Mutating a nanobody against bacterial TsaE

The target is the bacterial tRNA threonylcarbamoyladenosine biosynthesis protein TsaE: MKKAVGNTSETEPLKLKSRSPRQTQLLGRQIGKLAQRGDILLFTGNLGTGKTCLIQGIAYGLGVKEHPASPSFVIVREYHGRLPLYHIDFYRLDHVEEIAKLGLEEYLYGNGVCAVEWAEKGLEVLPEKNLLVTLNYVSDSDTERAICLEPRGERYLELVKKLKVSLK

The starting binder is a nanobody (VHH), numbered sequentially along its chain: EVQLVESGGGLVQTGDSLRLSCAASGSISSFDWTAWFRQAPGKQRELVARVWNDGRLSYADFAKVRFTISRDTAKQTVYLQMSSLRPEDTAVYYCAVNYGNKFYWGQGTQVTVSS

Predicted starting complex, target first:
């Protein structure tokens, strides 16, 4: 096991601060520009932290023309840019068994980008290799958000590396 | 419509090798990707290995060292070479392809690894 070297197979999460919904959406646009077929993007965080805003940015970065909205009553919405975007929202689901019955393999292993809100509700049925994006409120601020991007797998390490460059 | 037929499963002992085959009814060079999934008793179906039409490969961590996905485009066949098999590799193995943004699954082949 070759885990003794401190900065070889481990990567620090990318931690960012967004000061507005517009900044959150701009981050999403950069992610969308870097997205590749098969990318799995997982979003966690409380209501109102900007998960949907970030995913809207991703859609715009993919060139989606429609205005994306949360799939509140529909578990999955599909958008079409340079790649398909499958926007999946687990908010209304209470049990992993409900998620397993949805037949999500076609989206998770499809030809597009899969963006999953409230992903913590179904981690057991989601691919192990992913980009985990956590959004949190910042104390004493109504508009600031802490955004943590944790790559899981070589593809997502590459994505975060390129994202760091594009954000400069 | 694409039809997929897996073969090569069976009962083996820990440490053995097996090669699974998946014969496709269409041209596998035209698929967006070809893959092997597996489903152990009581578990969700999981990706074992996938090859994209541009040659990009993906392996699950448990498969990365021990398993190899390959294709024979002349025979329209996808293979999974499995080595150093362990009891936890016991599962039904499914061939899958993506063509025209649709998934096609085989019926599966049982692999059982005894200790």
């Amino acid at each position: 096991m070759k885990k003794a070297v401190g900065n070889t197979s481990e990567t620090e999460p990318l931690k960012l601060k967004s000061r507005s919904p517009r900044q959150t959406q701009l981050l999403g646009r950069q992610i969308g520009k870097l997205a590749q077929r098969g990318d799995i993007l997982l979003f966690t965080g409380n209501l109102g932290t900007g998960k949907t805003c970030l995913i809207q940015g991703i859609a715009y970065g993919l060139g989606v023309k429609e205005h994306p909205a949360s799939p509140s009553f529909v578990i999955v919405r599909e958008y079409h840019g340079r790649l398909p975007l499958y926007h999946i929202d687990f908010y209304r689901l209470d049990h992993v068994e409900e998620i397993a019955k949805l037949g999500l393999e076609e989206y998770l292993y499809g030809n597009g980008v899969c963006a999953v809100e409230w992903a913590e509700k179904g981690l057991e049925v989601l691919p192990e290799k992913n980009l985990l994006v956590t959004l949190n409120y910042v104390s004493d601020s109504d508009t600031e958000r802490a955004i943590c991007l944790e790559p899981r797998g070589e593809r997502y390490l590459e994505l975060v590396k390129k994202l760091k460059v594009s954000l400069k | 419509e694409v039809q997929l037929v897996e073969s090569g499963g069976g009962l083996v002992q820990t440490g053995d090798s097996l090669r699974l085959s998946c014969a496709a009814s269409g041209s596998i060079s035209s698929f967006d990707w070809t893959a092997w999934f597996r489903q152990a008793p009581g578990k969700q179906r999981e990706l074992v290995a996938r090859v994209w039409n541009d040659g990009r490969l993906s392996y699950a961590d448990f498969a990365k060292v021990r398993f190899t996905i390959s294709r024979d485009t002349a025979k329209q066949t996808v293979y999974l070479q499995m080595s150093s098999l362990r009891p936890e590799d016991t599962a039904v193995y499914y061939c899958a392809v993506n063509y025209g943004n649709k998934f096609y699954w085989g019926q599966g082949t049982q692999v059982t690894v005894s200790s």

All structures and effects described here come from a computational model, so they are plausible predictions that no measurement has verified.

1. What does R50Y, in the binder's CDR2, do to the starting design? Prediction: It strongly destabilizes the complex. R50 donates a hydrogen bond to the backbone of target Y109, and with tyrosine in its place the model finds no reliable binding arrangement. A rigid, neutral ring probably cannot imitate the way a long, flexible arginine presents its charged tip to the backbone. The starting design remains the running best.

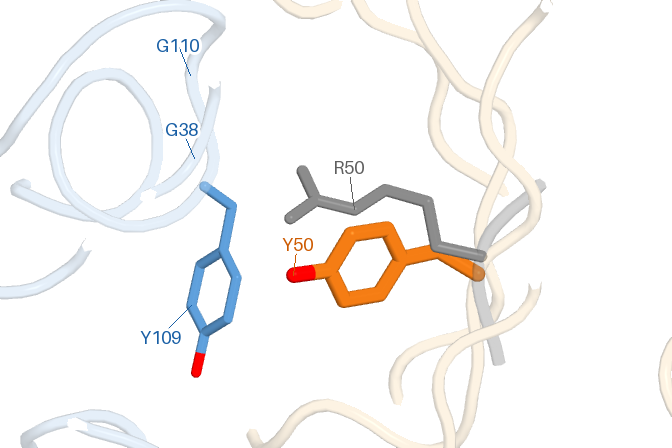
R50Y beside target G38, Y109 and G110, with the old side chain in gray, the new one in orange and target residues in blue. In every panel, a dashed line is a polar contact in that particular model; the text goes by what most predictions agree on, which may be fewer bonds.

2. How does the binder fare with R50T/R56N, both in CDR2? Prediction: The pair is very harmful and is dropped. In the running best, R50 hydrogen-bonds to the backbone of target Y109, and R56 to that of target R37. The variant has no dependable placement on the target. Threonine and asparagine are polar but may be too short to reach those backbone groups, though this trial cannot divide the blame.

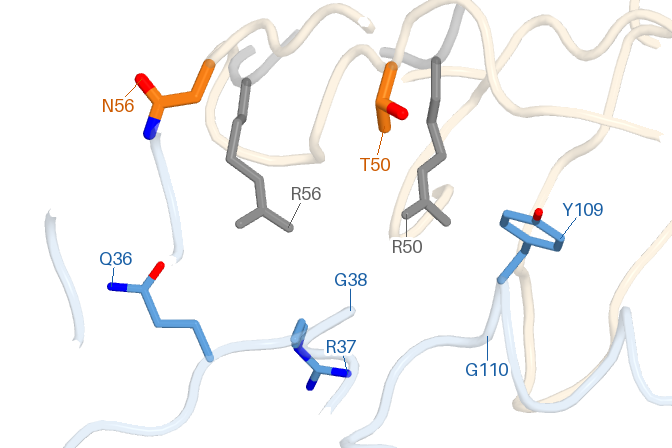
R50T and R56N with target Q36, R37, G38, Y109 and G110.

3. What follows from F103Y in CDR3? Prediction: Binding is expected to weaken greatly. The binder's F103 rests against E105, E106 and Y109 on a target helix, and the tyrosine variant cannot be docked with confidence. The only addition is a hydroxyl, which suggests that this spot tolerates extra length or polarity at the ring's tip poorly. The running best is unchanged.

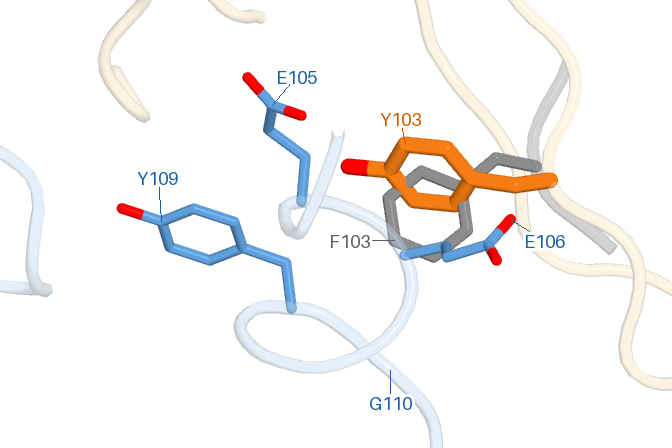
F103Y with target E105, E106, Y109 and G110.

4. What is the effect of combining D32S in CDR1 with N53D in CDR2? Prediction: The effect is positive, and D32S/N53D becomes the running best. The binder's S32 keeps the hydrogen bond that D32 makes to target N111, while giving up the packing against it. At binder position 53, a hydrogen bond to target R37 becomes a salt bridge. Elsewhere, the binder's F103 loses touch with target Y109. Pairing a carboxylate with arginine is a plausible source of the gain, but neither mutation is tested alone.

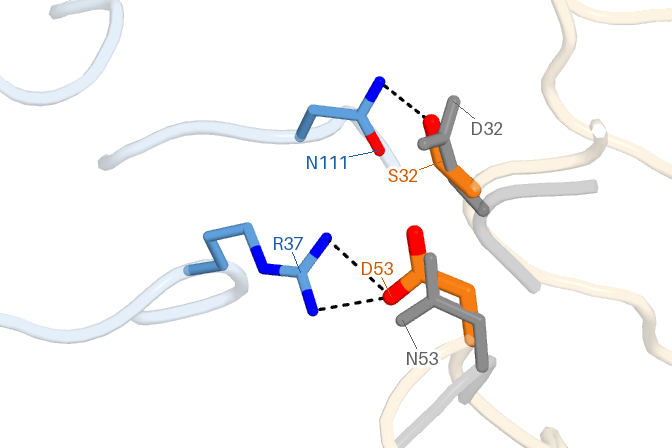
D32S and N53D with target R37 and N111.

5. How does the complex respond to R56Q in CDR2 together with N98R in CDR3? Prediction: It is severely destabilized, so neither mutation is kept. In the running best, R56 hydrogen-bonds to target Q36 and the backbone of target R37, while N98 hydrogen-bonds to target N111. The model cannot settle on a position for the variant. Glutamine may lack the reach needed at 56, and arginine may crowd the space around 98; either or both could be responsible.

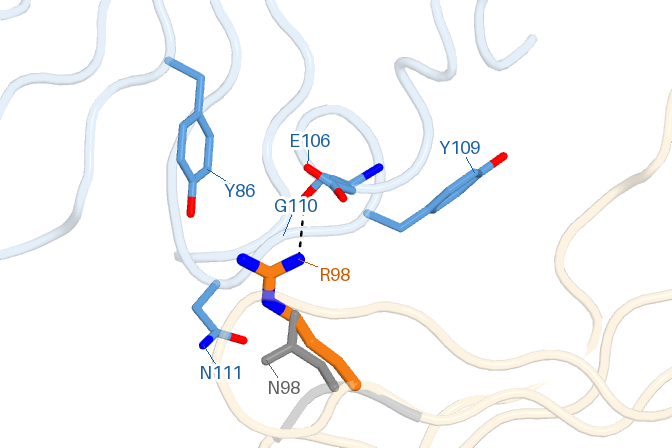
N98R with target Y86, E106, Y109, G110 and N111.

6. What happens with R50Y/W52S in CDR2? Prediction: The effect is strongly negative, and the running best stands. The pair removes the arginine that bonds to the backbone of target Y109 and the tryptophan that lies against target R37 and G38, and no credible complex emerges. Serine offers little of tryptophan's broad surface. However, R50Y alone is already very harmful in trial 1, so the separate value of W52 remains unknown.

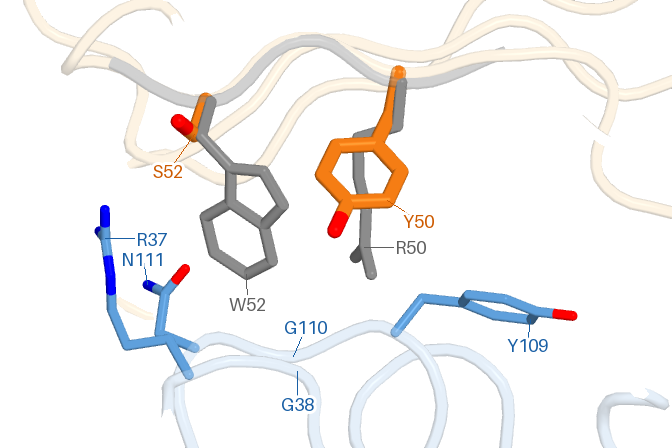
R50Y and W52S, laid onto the earlier design's pose, with target R37, G38, Y109, G110 and N111.

7. What does S58D in CDR2 do? Prediction: It strengthens binding in the model and is carried forward, making D32S/N53D/S58D the running best. Neither serine nor aspartate at this position touches the target consistently, so direct contacts do not explain the gain. The binder's F103 does regain its packing on target Y109. An indirect effect on the binder's shape or charge is possible, but that is only an inference.

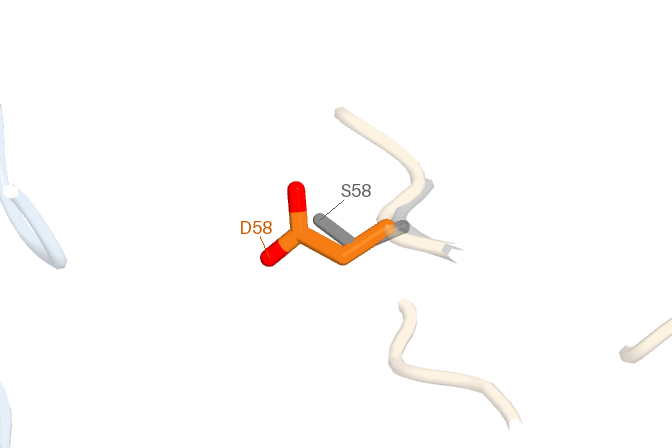
S58D, with no target residue close enough to be drawn.

8. How do the neighboring CDR2 mutations D53Y/D54K affect the complex? Prediction: They are highly harmful and are discarded. The binder's D53 and D54 each form a salt bridge with target R37, whereas the variant yields no trustworthy binding geometry. Tyrosine is bulky and neutral, and lysine brings positive charge toward an arginine. The likely problem is that an attractive patch turns repulsive, although the individual contributions are not separated.

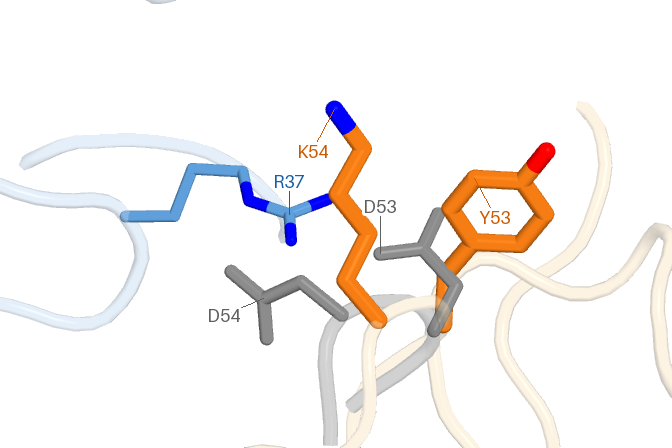
D53Y and D54K, laid onto the earlier design's pose, with target R37.

9. What is the result of R50T by itself? Prediction: Modelled binding weakens drastically, and the running best keeps R50. With threonine replacing the arginine that bonds to the backbone of target Y109, the binder's placement again becomes uncertain. This suggests that R50T could account for the outcome of trial 2 without R56N. Since a small polar residue and a large aromatic one both fare badly, arginine's combination of reach, charge and hydrogen-bond donors seems to matter.

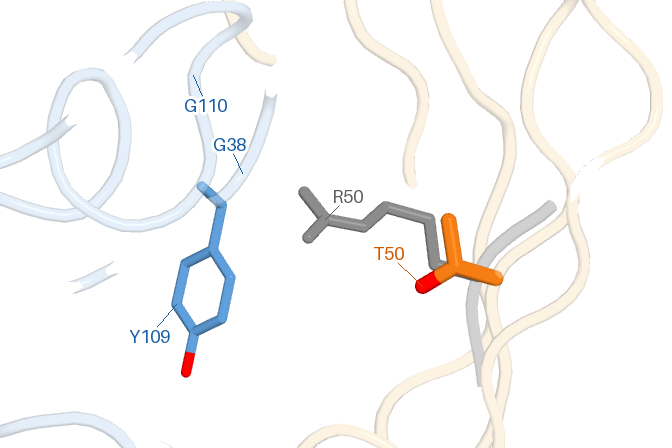
R50T with target G38, Y109 and G110.

10. What comes of D53S/D54N in CDR2? Prediction: The pair destabilizes the complex and is not retained. The salt bridges from the binder's aspartates to target R37 disappear, and neither replacement holds a lasting contact. Serine and asparagine can hydrogen-bond in principle, so the result suggests that this part of the loop needs negative charge as well as polarity. The penalty is milder than in trial 8, as expected if removing an attraction costs less than reversing it.

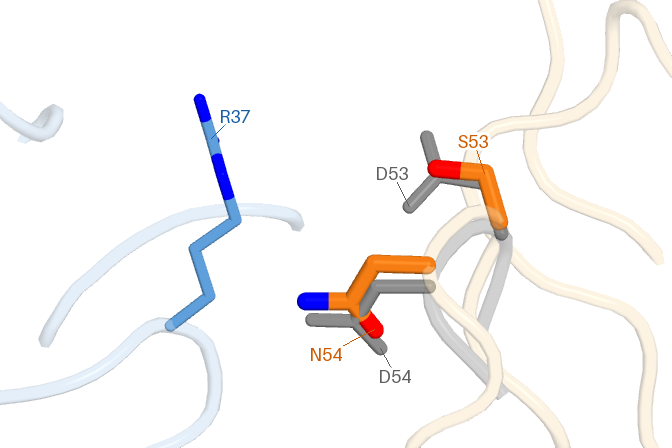
D53S and D54N with target R37.

11. How does Y59K in CDR2 compare with the running best? Prediction: It is harmless but brings no clear gain, so Y59 stays. The binder's residue 59 hydrogen-bonds to target K129 through its own backbone, and lysine preserves that bond. A main-chain contact can survive a very different side chain, which probably explains why exchanging a ring for a charged chain matters so little.

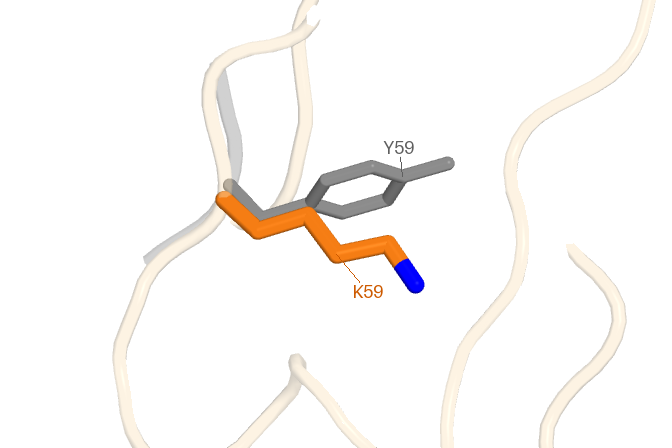
Y59K, with no target residue close enough to be drawn.

12. What is the effect of R56H in CDR2 paired with N98L in CDR3? Prediction: The effect is negative, leaving the running best in place. The binder's H56 does not maintain arginine's hydrogen bonds to target Q36 and the R37 backbone. Its L98 packs against target G110 and N111, but cannot make asparagine's hydrogen bond to N111. The new nonpolar contact apparently does not repay the lost polar ones, though the cost cannot be assigned to one mutation.

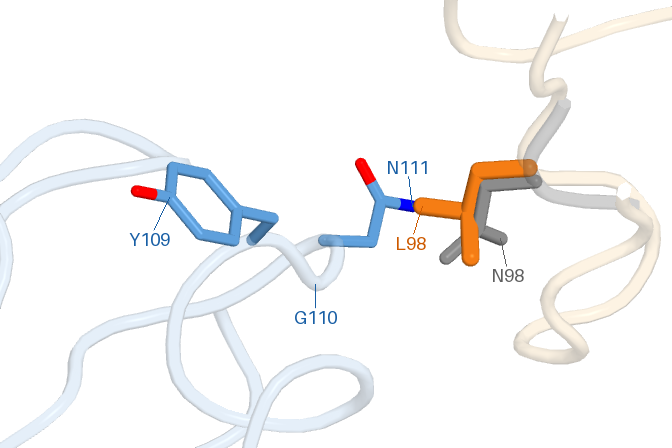
N98L with target Y109, G110 and N111.

13. Where does R50A in CDR2, combined with N98Y in CDR3, leave the binder? Prediction: The combination is very harmful and is set aside. The side chains that hydrogen-bond to the target's Y109 backbone and N111 are both replaced, and the model offers no convincing bound arrangement. Alanine has no side-chain donor, and tyrosine may be too large at 98. Because every other replacement of R50 also fares badly, this says little about N98Y itself.

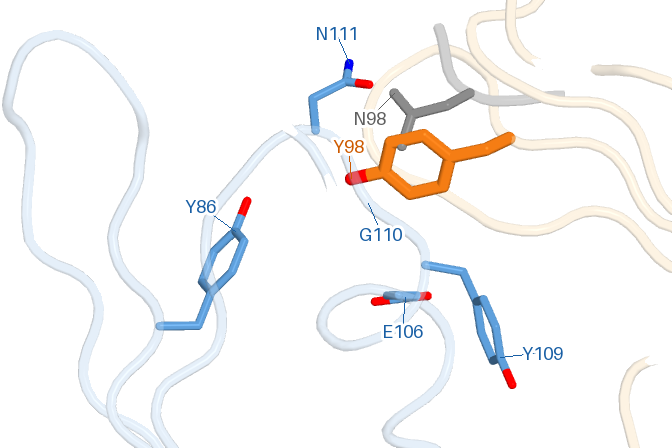
N98Y with target Y86, E106, Y109, G110 and N111.

14. What does R56I in CDR2 do on its own? Prediction: It weakens binding in the model, so R56 is retained. Isoleucine cannot reproduce the hydrogen bonds to target Q36 and the R37 backbone, and it finds no persistent contact of its own. The binder's framework residue W105 gains packing against target E105, evidently without making up the loss. This single mutation supports the inference that position 56 benefits from a long hydrogen-bond donor.

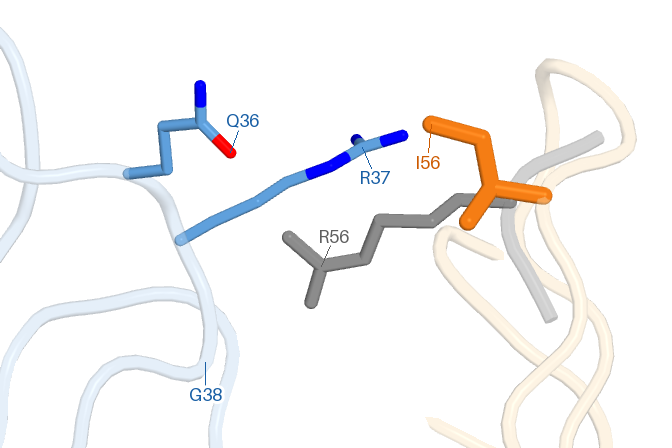
R56I with target Q36, R37 and G38.

15. How does the complex respond to F103I in CDR3? Prediction: The mutation stabilizes it, and D32S/N53D/S58D/F103I becomes the running best. Isoleucine keeps phenylalanine's packing on target E106 and Y109, gives up the contact with target E105, and adds a backbone hydrogen bond to E106. The binder's framework residue R45 also gains a salt bridge with target E105. A more compact nonpolar side chain may let the binder settle closer to this helix, which would also fit the poor result of the longer, more polar tyrosine in trial 3.

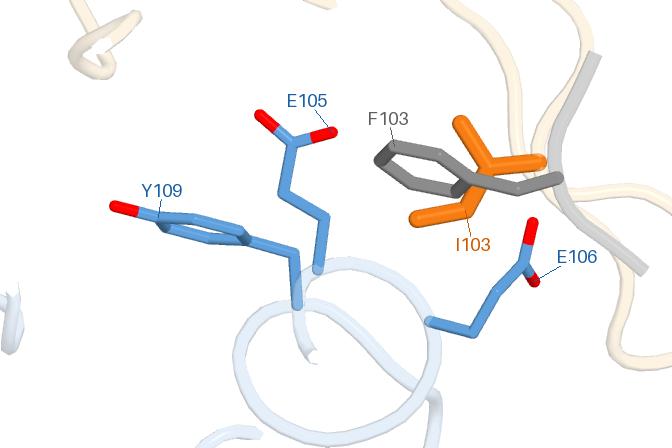
F103I with target E105, E106 and Y109.

16. What follows from Y59R in CDR2? Prediction: The effect is roughly neutral, and the mutation is not carried forward. The backbone hydrogen bond from binder position 59 to target K129 fades to a glancing contact, while the binder's W52 gains packing against target N111. These changes may offset each other. Together with trial 11, this suggests that the side chain at 59 has little influence.

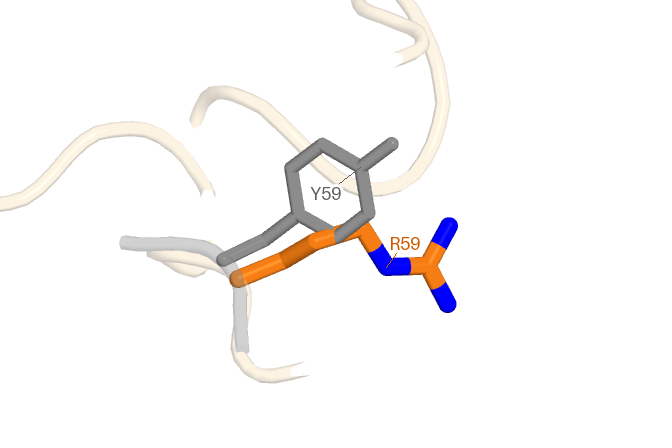
Y59R, with no target residue close enough to be drawn.

The best design overall is D32S/N53D/S58D/F103I, which has a confidently modelled interface and is predicted to bind much more strongly than the start: EVQLVESGGGLVQTGDSLRLSCAASGSISSFSWTAWFRQAPGKQRELVARVWDDGRLDYADFAKVRFTISRDTAKQTVYLQMSSLRPEDTAVYYCAVNYGNKIYWGQGTQVTVSS

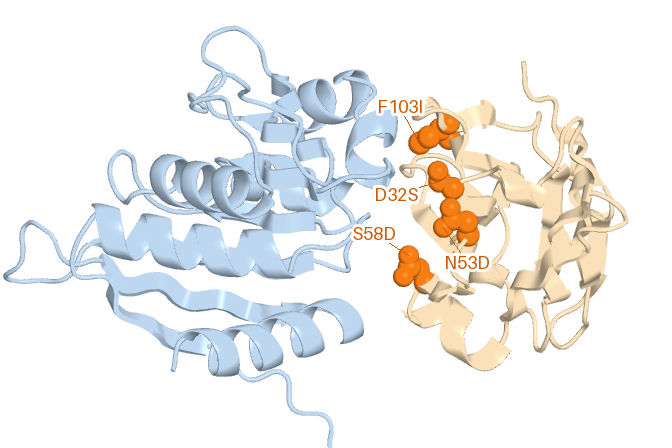
The whole final complex, with the target in pale blue, the binder in pale orange and the side chains that differ from the start as orange spheres.

The predictions favor a binder that meets target R37 with negative charge from D53 and D54, and that keeps the long donor R56 bonded to target Q36 and the R37 backbone. They also favor arginine at binder position 50: every variant lacking it fares far worse, although its hydrogen bond to the target's Y109 backbone is not evident in the final model. Aspartate is preferred to serine at binder position 58, for reasons the contacts leave unclear.

On the target's helix, the predictions favor compact, nonpolar isoleucine at binder position 103, against E106 and Y109. The binder's W33, F37 and L47 also pack on Y109, and its R45 and W105 engage target E105, though none of these is mutated here. Target N111 is met by the small polar binder residues S32, N98 and N101, and the binder's W52 covers target R37 and G38. Binder position 59 tolerates lysine or arginine.

The changes to avoid, according to the model, are replacing R50 or R56, stripping or reversing the negative charge at binder positions 53 and 54, and placing tyrosine at 103. Larger residues at 98 and serine at 52 are also suspect, but they appear only alongside other mutations that could explain the harm.